The target is a DUF2750 domain-containing protein from Thalassospira, possibly just one domain of it: MANETQGDTRYADFIREVAEWEGVWALYHNGWLLQTTETGQKYCPIFAMRDEAKSFEASIQSDHVPTAITLVELMESLMVQWRAEDIMAGICPTPAKPAIVVSLDQVSSDLMAALKDVMAERLGKQS

The starting design is a minibinder of 73 residues: MREIVKKLHKKLKKYMEENEDVPNGYRVAYSYAHRYLNGDIKLDKKLFIRIIRRYLKDLEGIEEILEEVIAAN

A model of the two together, with the target as the first chain:
Amino acid sequence: MANETQGDTRYADFIREVAEWEGVWALYHNGWLLQTTETGQKYCPIFAMRDEAKSFEASIQSDHVPTAITLVELMESLMVQWRAEDIMAGICPTPAKPAIVVSLDQVSSDLMAALKDVMAERLGKQS
Amino acid sequence: MREIVKKLHKKLKKYMEENEDVPNGYRVAYSYAHRYLNGDIKLDKKLFIRIIRRYLKDLEGIEEILEEVIAAN
Repeated sequence: MANETQGDTRYADFIREVAEWEGVWALYHNGWLLQTTETGQKYCPIFAMRDEAKSFEASIQSDHVPTAITLVELMESLMVQWRAEDIMAGICPTPAKPAIVVSLDQVSSDLMAALKDVMAERLGKQS
Repeated sequence: MREIVKKLHKKLKKYMEENEDVPNGYRVAYSYAHRYLNGDIKLDKKLFIRIIRRYLKDLEGIEEILEEVIAAN
């Protein structure tokens, strides 16, 4: 029998997908959409797929638009700014499920590891 | 540089208006160009070249634009 997997797979799927195309989706309108947990922690929703960002935006009816950015820009620019403003990453909220709020260090570490695996795979395919 | 980015931005915008199935990378390039032109970010030339090479290989006319970007100060 398959092992019990109790968790939400959204985070693992996000890391894998985002590393594969080396980009991420967020919601932009004169600044990035920010949300707050019930305990007051600020986070920025980010998504692996455009349709996920679009569905979430529709559920909250904001003026924000799905906007794609590179992982380089995410990690070297946005996360630097988010750290200064005490903003965490909010992974893949849906209309039905809250964001998986994760520290910037955790997300950066996981993305770097996944990117190394993707790059190694690509080099193995070259002639 | 700004005029080169305007050219790319217009080209990508036209592509996105004319096609339902737009590659994620085209949208990355469009968004980067748009935010630069809007004054929201400063352009990082090395990153911009990387975006073009990584995502826009199949975009018609991209080779000329890339040459212009490389030559710009």

The site centers on a target strand, T67 to T70, and the helix that follows it, which carries V72 and E73. Around these lie the aromatic side chains of W21, W25, Y28 and W32 and the charged ones of E22, R50 and R122. The binder meets this surface with its second and third helices and the loop between them. All changes below are in the binder. The structures and the shifts in binding come from computation, and none has been measured.

## Candidate 1: D40Q

D40Q, in the loop between the binder's second and third helices, is computed to be strongly unfavorable. In the starting design, D40 lies against target Y28 and forms a hydrogen bond with it. Glutamine can also form hydrogen bonds, but it is longer and neutral, and may fit less well in this setting. The candidate has no reliably modelled complex in which to check that, and the starting design is kept.

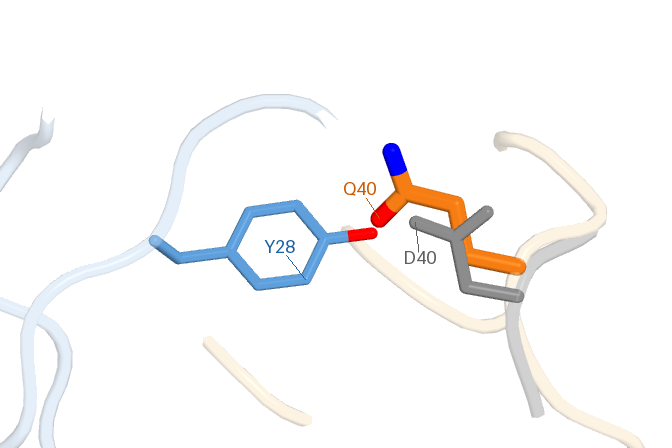
D40Q beside target Y28, with the old side chain in gray, the new one in orange and the target in blue. Each close-up shows one of several predicted models, with close polar atoms joined by dashes; a bond that most other predictions lack is treated as absent in the text.

## Candidate 2: I51Q

With I51Q, in the third helix, computed binding goes down. I51 rests on target T70, whose methyl group offers a small nonpolar surface. A polar amide is plausibly a poorer partner there, although the altered binder cannot be placed with confidence. I51 stays.

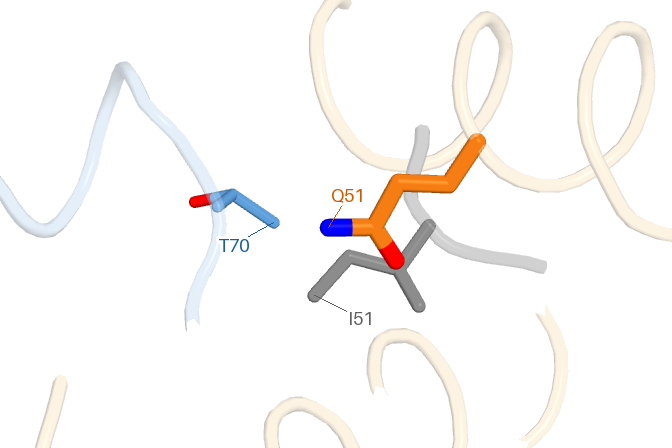
I51Q and target T70.

## Candidate 3: R54W

The R54W candidate, also altered in the third helix, is predicted to bind more weakly. R54 forms a salt bridge with target E22 while sitting near the positive charge of target R122. Tryptophan removes that possible repulsion, but it also gives up the salt bridge and adds a rigid, bulky ring. No dependable pose emerges, and the change is dropped.

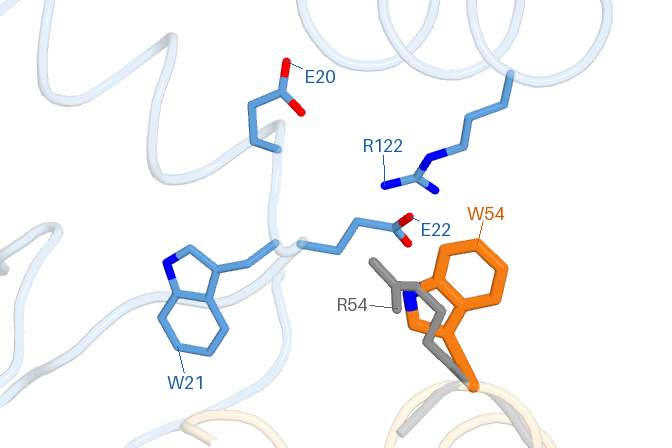
R54W laid onto the earlier design's pose, with target E20, W21, E22 and R122.

## Candidate 4: L47E

Computed binding goes up with L47E, early in the third helix. Leucine sits against target V72. Glutamate keeps that contact and adds a hydrogen bond to target T70, while elsewhere binder R35 loses touch with target W32. The new bond is a plausible source of the gain, since glutamate can lay its carbon stem on a nonpolar surface and still reach a polar partner. L47E is carried forward in the best design so far.

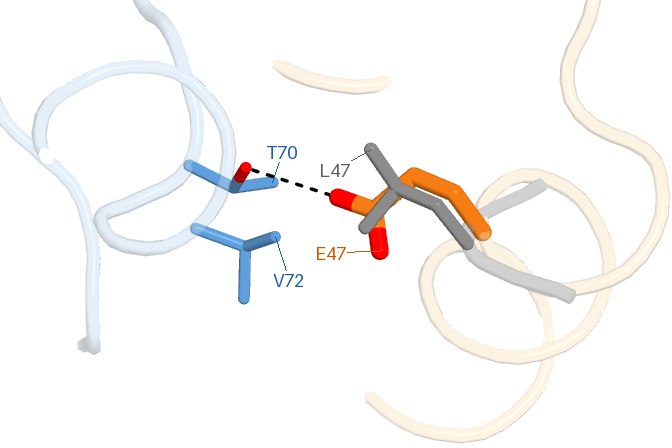
L47E with target T70 and V72.

## Candidate 5: N24D/R27E/I51L

Together, N24D/R27E/I51L send computed binding sharply down. In the second helix, N24 lies against target W21 and W25, and R27 against target W25 and R50; in the third, I51 touches target T70. The candidate puts negative charges a helical turn apart, next to the target's tryptophans, and reshapes the side chain at 51. Its placement is uncertain, and this result cannot assign the loss to any one change. The set is discarded.

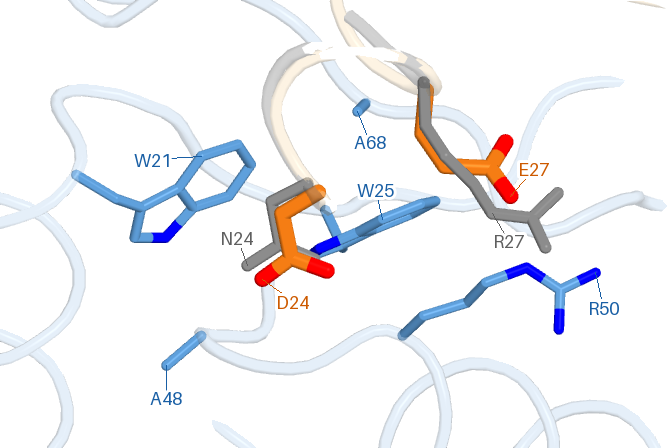
R27E and N24D among target W21, W25, A48, R50 and A68.

## Candidate 6: R27E

On its own, R27E is computed to be favorable. Arginine here touches target W25 but holds a positive charge close to target R50. Glutamate preserves the W25 contact and turns the like-charge pairing into a salt bridge, which probably explains the gain. It also suggests that the loss in candidate 5 involves N24D, I51L or the combination of changes. The best design so far now carries R27E/L47E.

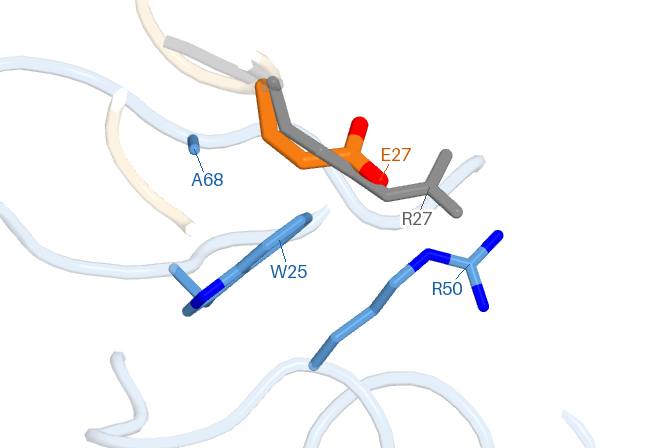
R27E with target W25, R50 and A68.

## Candidate 7: N24I

N24I gives a binder predicted to bind much more weakly. In the best design so far, N24 leans on target W21. A nonpolar side chain might seem a natural partner for tryptophan, but isoleucine branches close to the backbone and lacks the amide. Either difference could matter near the start of a helix, though there is no trustworthy pose to decide between them. N24 is retained.

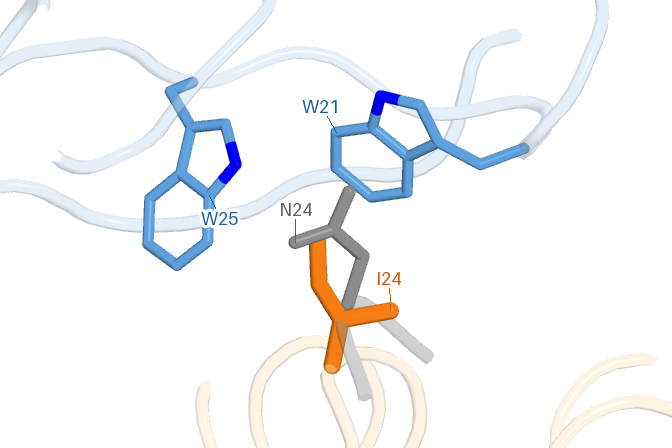
N24I next to target W21 and W25.

## Candidate 8: V28G/D40Q/E47V

The V28G/D40Q/E47V candidate, altered in the second helix, the loop and the third helix, is predicted to bind more tightly. V28 fits against target W21, A68 and I69, whereas glycine only grazes the strand from A68 to T70. Q40 keeps the packing and hydrogen bond that aspartate has with target Y28 and also bonds to target N30. V47 gives up the hydrogen bond to target T70 and makes only faint contact with V72, E73 and E76.

Other contacts rearrange. Binder Y32 gains contact with target E73, binder R50 forms a salt bridge with target E76, and binder I51 moves from target T70 to V72. Binder Y55 loses its hydrogen bond to the backbone of target W21.

Removing the valine side chain at 28 may let the helices settle differently on the target, but no single change can be credited. D40Q alone is strongly unfavorable in the prediction for candidate 1, so either its effect depends on its surroundings or the other changes outweigh it. The best design so far becomes R27E/V28G/D40Q/L47V, written relative to the start.

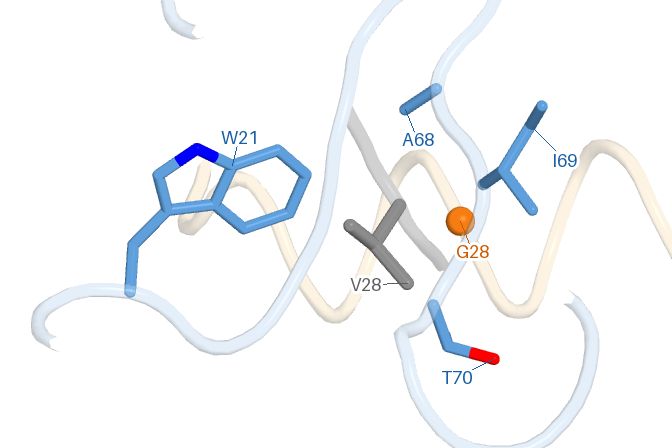
V28G facing target W21, A68, I69 and T70.

## Candidate 9: R35Y

Computed binding falls steeply with R35Y, in the second helix. R35 lies against target Y28 and W32 and forms a salt bridge with target E73, a setting that suits a long side chain with a flat, charged tip. Tyrosine instead touches target V65 in a shifted pose. Binder N24 picks up hydrogen bonds to target W25 and the A48 backbone, but the bonds from binder S31 to the target A68 backbone and from binder Q40 to target Y28 disappear. R35 stays.

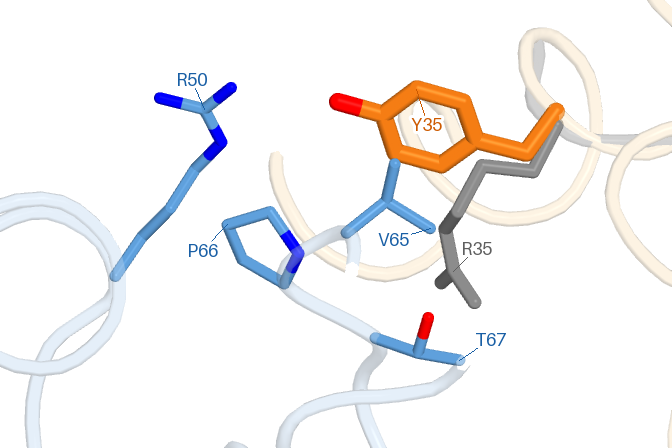
R35Y with target R50, V65, P66 and T67, the old binder laid onto the new pose.

## Candidate 10: R54E

The charge reversal R54E is computed to be unfavorable. The salt bridge to target E22 is lost, and the glutamate settles against target V72 without pairing with target R122. Unlike the reversal at binder position 27, this one sacrifices an existing attraction, which may be why it does not pay. It is not kept.

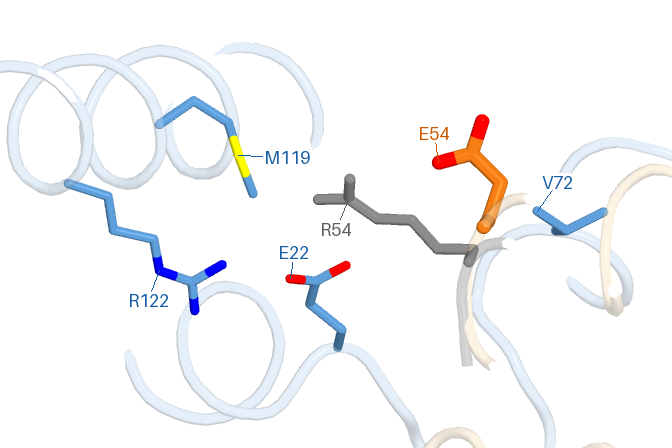
R54E with target E22, V72, M119 and R122.

## Candidate 11: R54N

With R54N, the binder is predicted to bind far more weakly. The short, neutral asparagine scarcely reaches target E22 or R122, so the salt bridge is gone. The binder also moves: its N24 turns to target A48 and M49, while its Y32 leaves target E73 and its R35 leaves target Y28. The size of the loss may reflect this wider rearrangement. The best design so far stands.

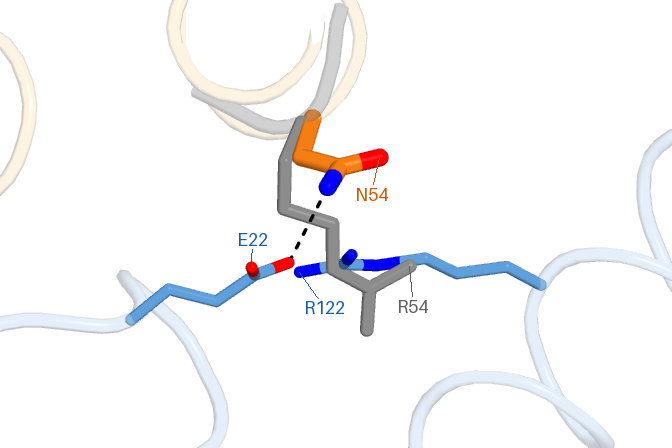
R54N near target E22 and R122, the old binder laid onto the new pose.

## Candidate 12: R35W

R35W lowers computed binding. In place of arginine's contacts with target Y28, W32 and E73, tryptophan rests on target V65 and forms a hydrogen bond to the P66 backbone. The pose shifts, breaking the bond between binder S31 and target A68 and parting binder Y32 from target E73. A large ring apparently cannot stand in for arginine, even beside aromatic target residues, and the change is set aside.

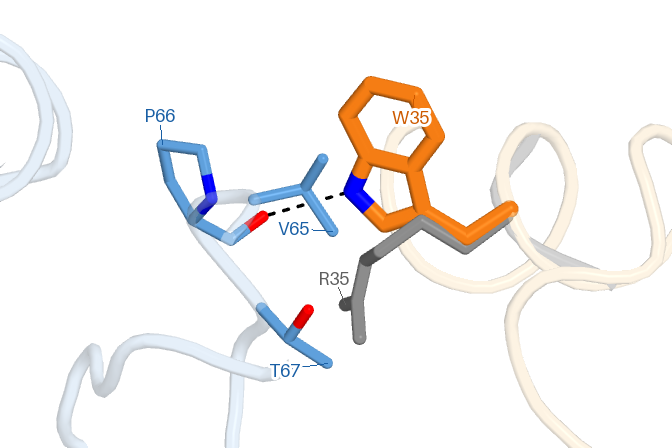
R35W with target V65, P66 and T67, the old binder laid onto the new pose.

## Candidate 13: G25N

G25N, in the second helix, is computed to be highly unfavorable. G25 only brushes target W21 and T70. Asparagine makes fuller contact with W21, but the binder is displaced, taking its Y32 off target E73 and its R35 off target Y28. A likely reading is that the original pose leaves little room for a side chain here, so sparse contact need not mean a gap to fill. G25 remains.

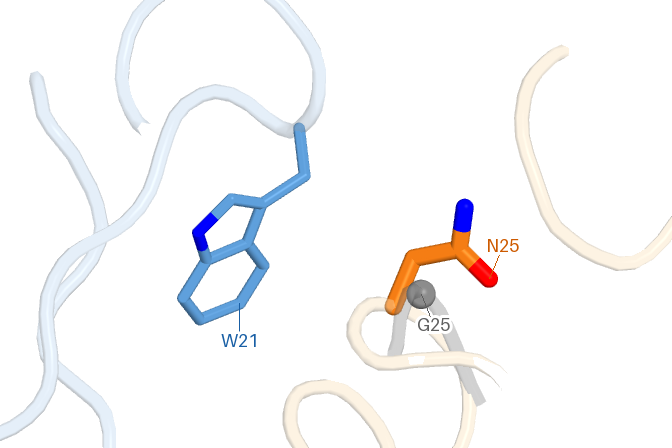
G25N against target W21, the old binder laid onto the new pose.

## Candidate 14: A29Y/R35F/R50V

Computed binding drops a long way with A29Y/R35F/R50V. Binder A29, which hardly reaches target T70, becomes a large ring. Phenylalanine at 35 cannot keep the salt bridge to target E73, and valine at 50 replaces an arginine that lies along target V72 and pairs with E76. Crowding and lost charge pairing could both contribute, but the complex is too uncertain to interpret and the changes are not separated. None is adopted.

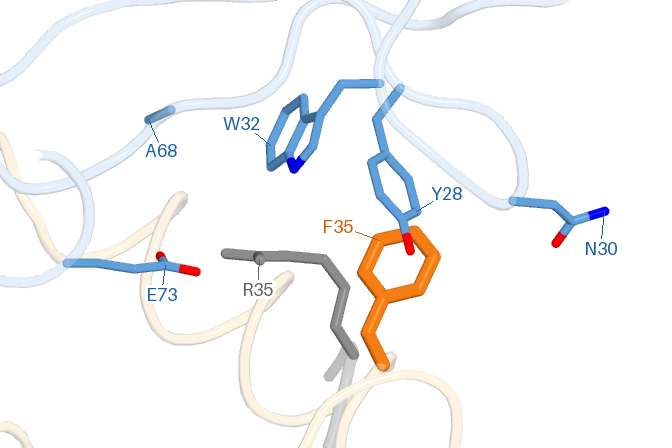
R35F laid onto the earlier design's pose, with target Y28, N30, W32, A68 and E73.

## Candidate 15: R54K

The R54K candidate is predicted to bind much more weakly. Lysine keeps the salt bridge with target E22 and also lies against that residue. Even so, the pose shifts as it does with R54N, separating binder Y32 from target E73 and binder R35 from target Y28. The local contacts do not explain so large a loss. Positive charge alone appears insufficient at 54, and arginine is kept.

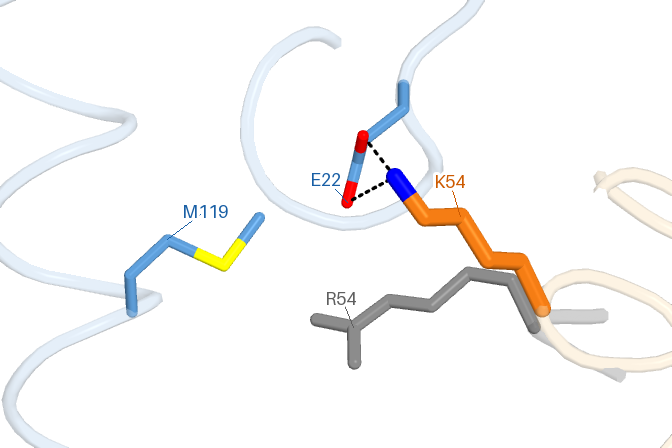
R54K with target E22 and M119, the old binder laid onto the new pose.

## Candidate 16: Q40S

Q40S leaves computed binding about where it is. Serine still touches target Y28 and forms a hydrogen bond with it, but it does not bond to target N30. Elsewhere, binder N24 trades its contact with target W25 for a hydrogen bond to the target E20 backbone, and binder R54 gains contact with target V72. The N30 bond thus seems dispensable, or is offset by these adjustments. The best design so far keeps Q40.

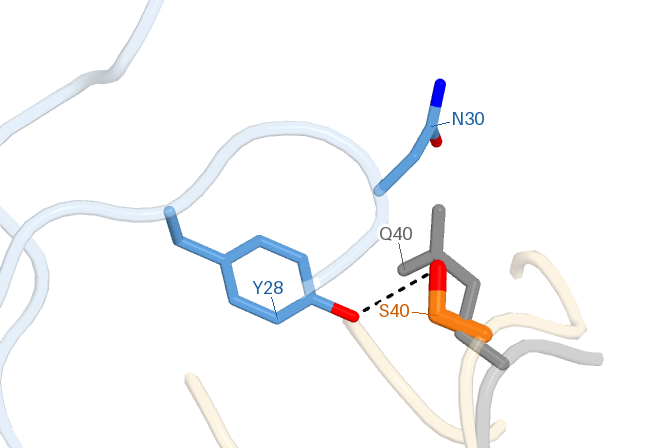
Q40S beside target Y28 and N30.

## Candidate 17: R35L

R35L is computed to be very unfavorable. Leucine sits on target V65 and T67 rather than on Y28 and W32, and it cannot pair with target E73. As the binder shifts, its S31 and Q40 lose their hydrogen bonds to target A68 and Y28, respectively. Aliphatic and aromatic replacements alike move the pose, suggesting that R35 helps hold the binder in register. The arginine stays.

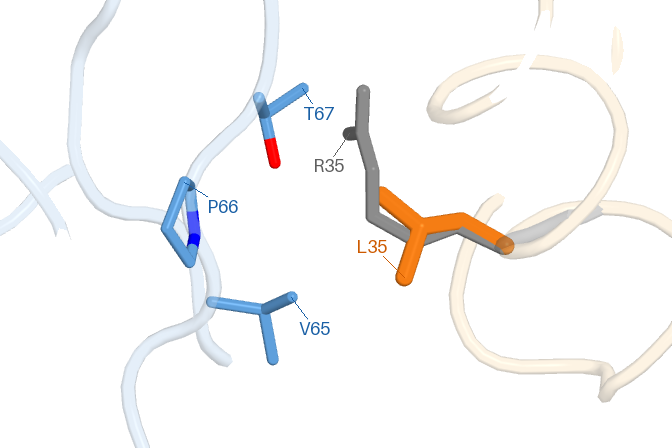
R35L with target V65, P66 and T67, the old binder laid onto the new pose.

## Candidate 18: G28S/S31K/Y55H

With G28S/S31K/Y55H, computed binding goes down greatly. Binder G28 faces the target strand, and binder S31 bonds to its backbone at A68. Binder Y55 forms hydrogen bonds to the backbone of target E22 and L71 while nestling against E22, T70 and V72. Larger residues at 28 and 31 may crowd the strand, and histidine may fall short of tyrosine's reach. Without a credible pose or separate tests, these remain guesses. The candidate is dropped.

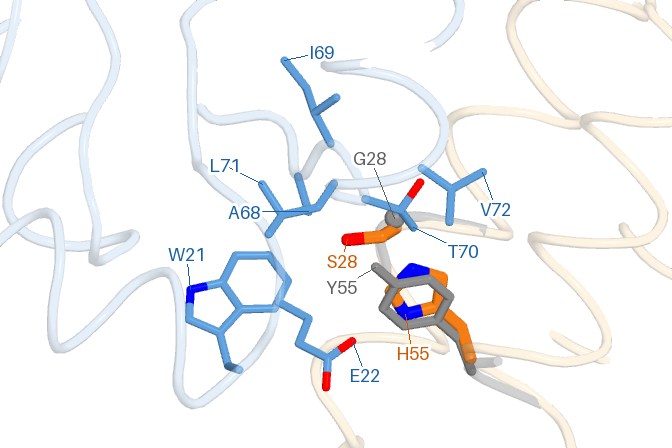
Y55H and G28S laid onto the earlier design's pose, with target W21, E22 and A68 through V72.

## Candidate 19: N24T/Y32M/R35G

N24T/Y32M/R35G, all in the second helix, give a design predicted to bind far more weakly. The original residues cover target W21 and W25 (from N24), E73 (from Y32), and Y28, W32 and E73 (from R35). The new complex cannot be modelled reliably. The result agrees with the other replacements of R35, but the changes at 24 and 32 may contribute too. None is carried forward.

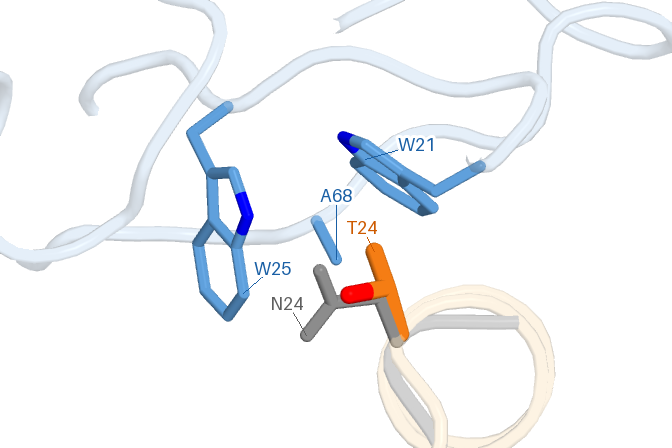
N24T laid onto the earlier design's pose, with target W21, W25 and A68.

## The resulting design

The best design overall is candidate 8, which carries R27E/V28G/D40Q/L47V. It is predicted to bind much more tightly than the starting design, and its interface is modelled with confidence.

Its sequence is: MREIVKKLHKKLKKYMEENEDVPNGYEGAYSYAHRYLNGQIKLDKKVFIRIIRRYLKDLEGIEEILEEVIAAN

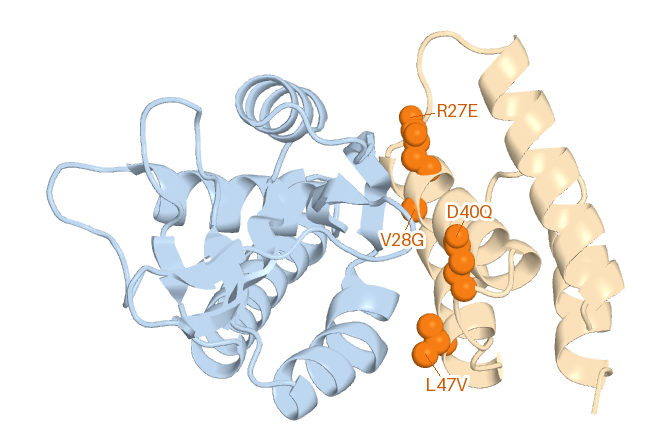
The whole final complex, with the target in pale blue, the binder in pale orange and the side chains that differ from the start as orange spheres.

## What this target wants from a binder

The predictions most consistently favor arginine at binder positions 35 and 54. R35 combines packing against target Y28 and W32 with a salt bridge to target E73, and R54 pairs with target E22. Every replacement tried at either position lowers computed binding, including lysine at 54, and many move the whole binder.

In the modelled interface, binder S31 and Y55 form hydrogen bonds to the target backbone, binder Y32 covers target E73, and binder R50 pairs with target E76. These positions are changed only in groups, so their individual worth is less certain. Single changes favor asparagine over isoleucine at 24, beside the target's tryptophans, and isoleucine over glutamine at 51, near target T70 and V72.

Glutamate is favored over arginine at 27, near target R50, although the final model retains only its contact with target W25. At 40, glutamine and serine serve about equally in the final setting, each offering a neutral hydrogen-bonding group to target Y28. Position 47 looks adaptable, since its hydrogen bond to target T70 is given up in a combination that improves computed binding.

The predictions also favor a compact face on the second helix, with glycine at 25 and, on weaker evidence, small residues at 28 and 29. They argue against adding bulk there, against replacing R35 with a hydrophobic residue, and against accepting a new local contact that pulls the binder away from target Y28 and E73.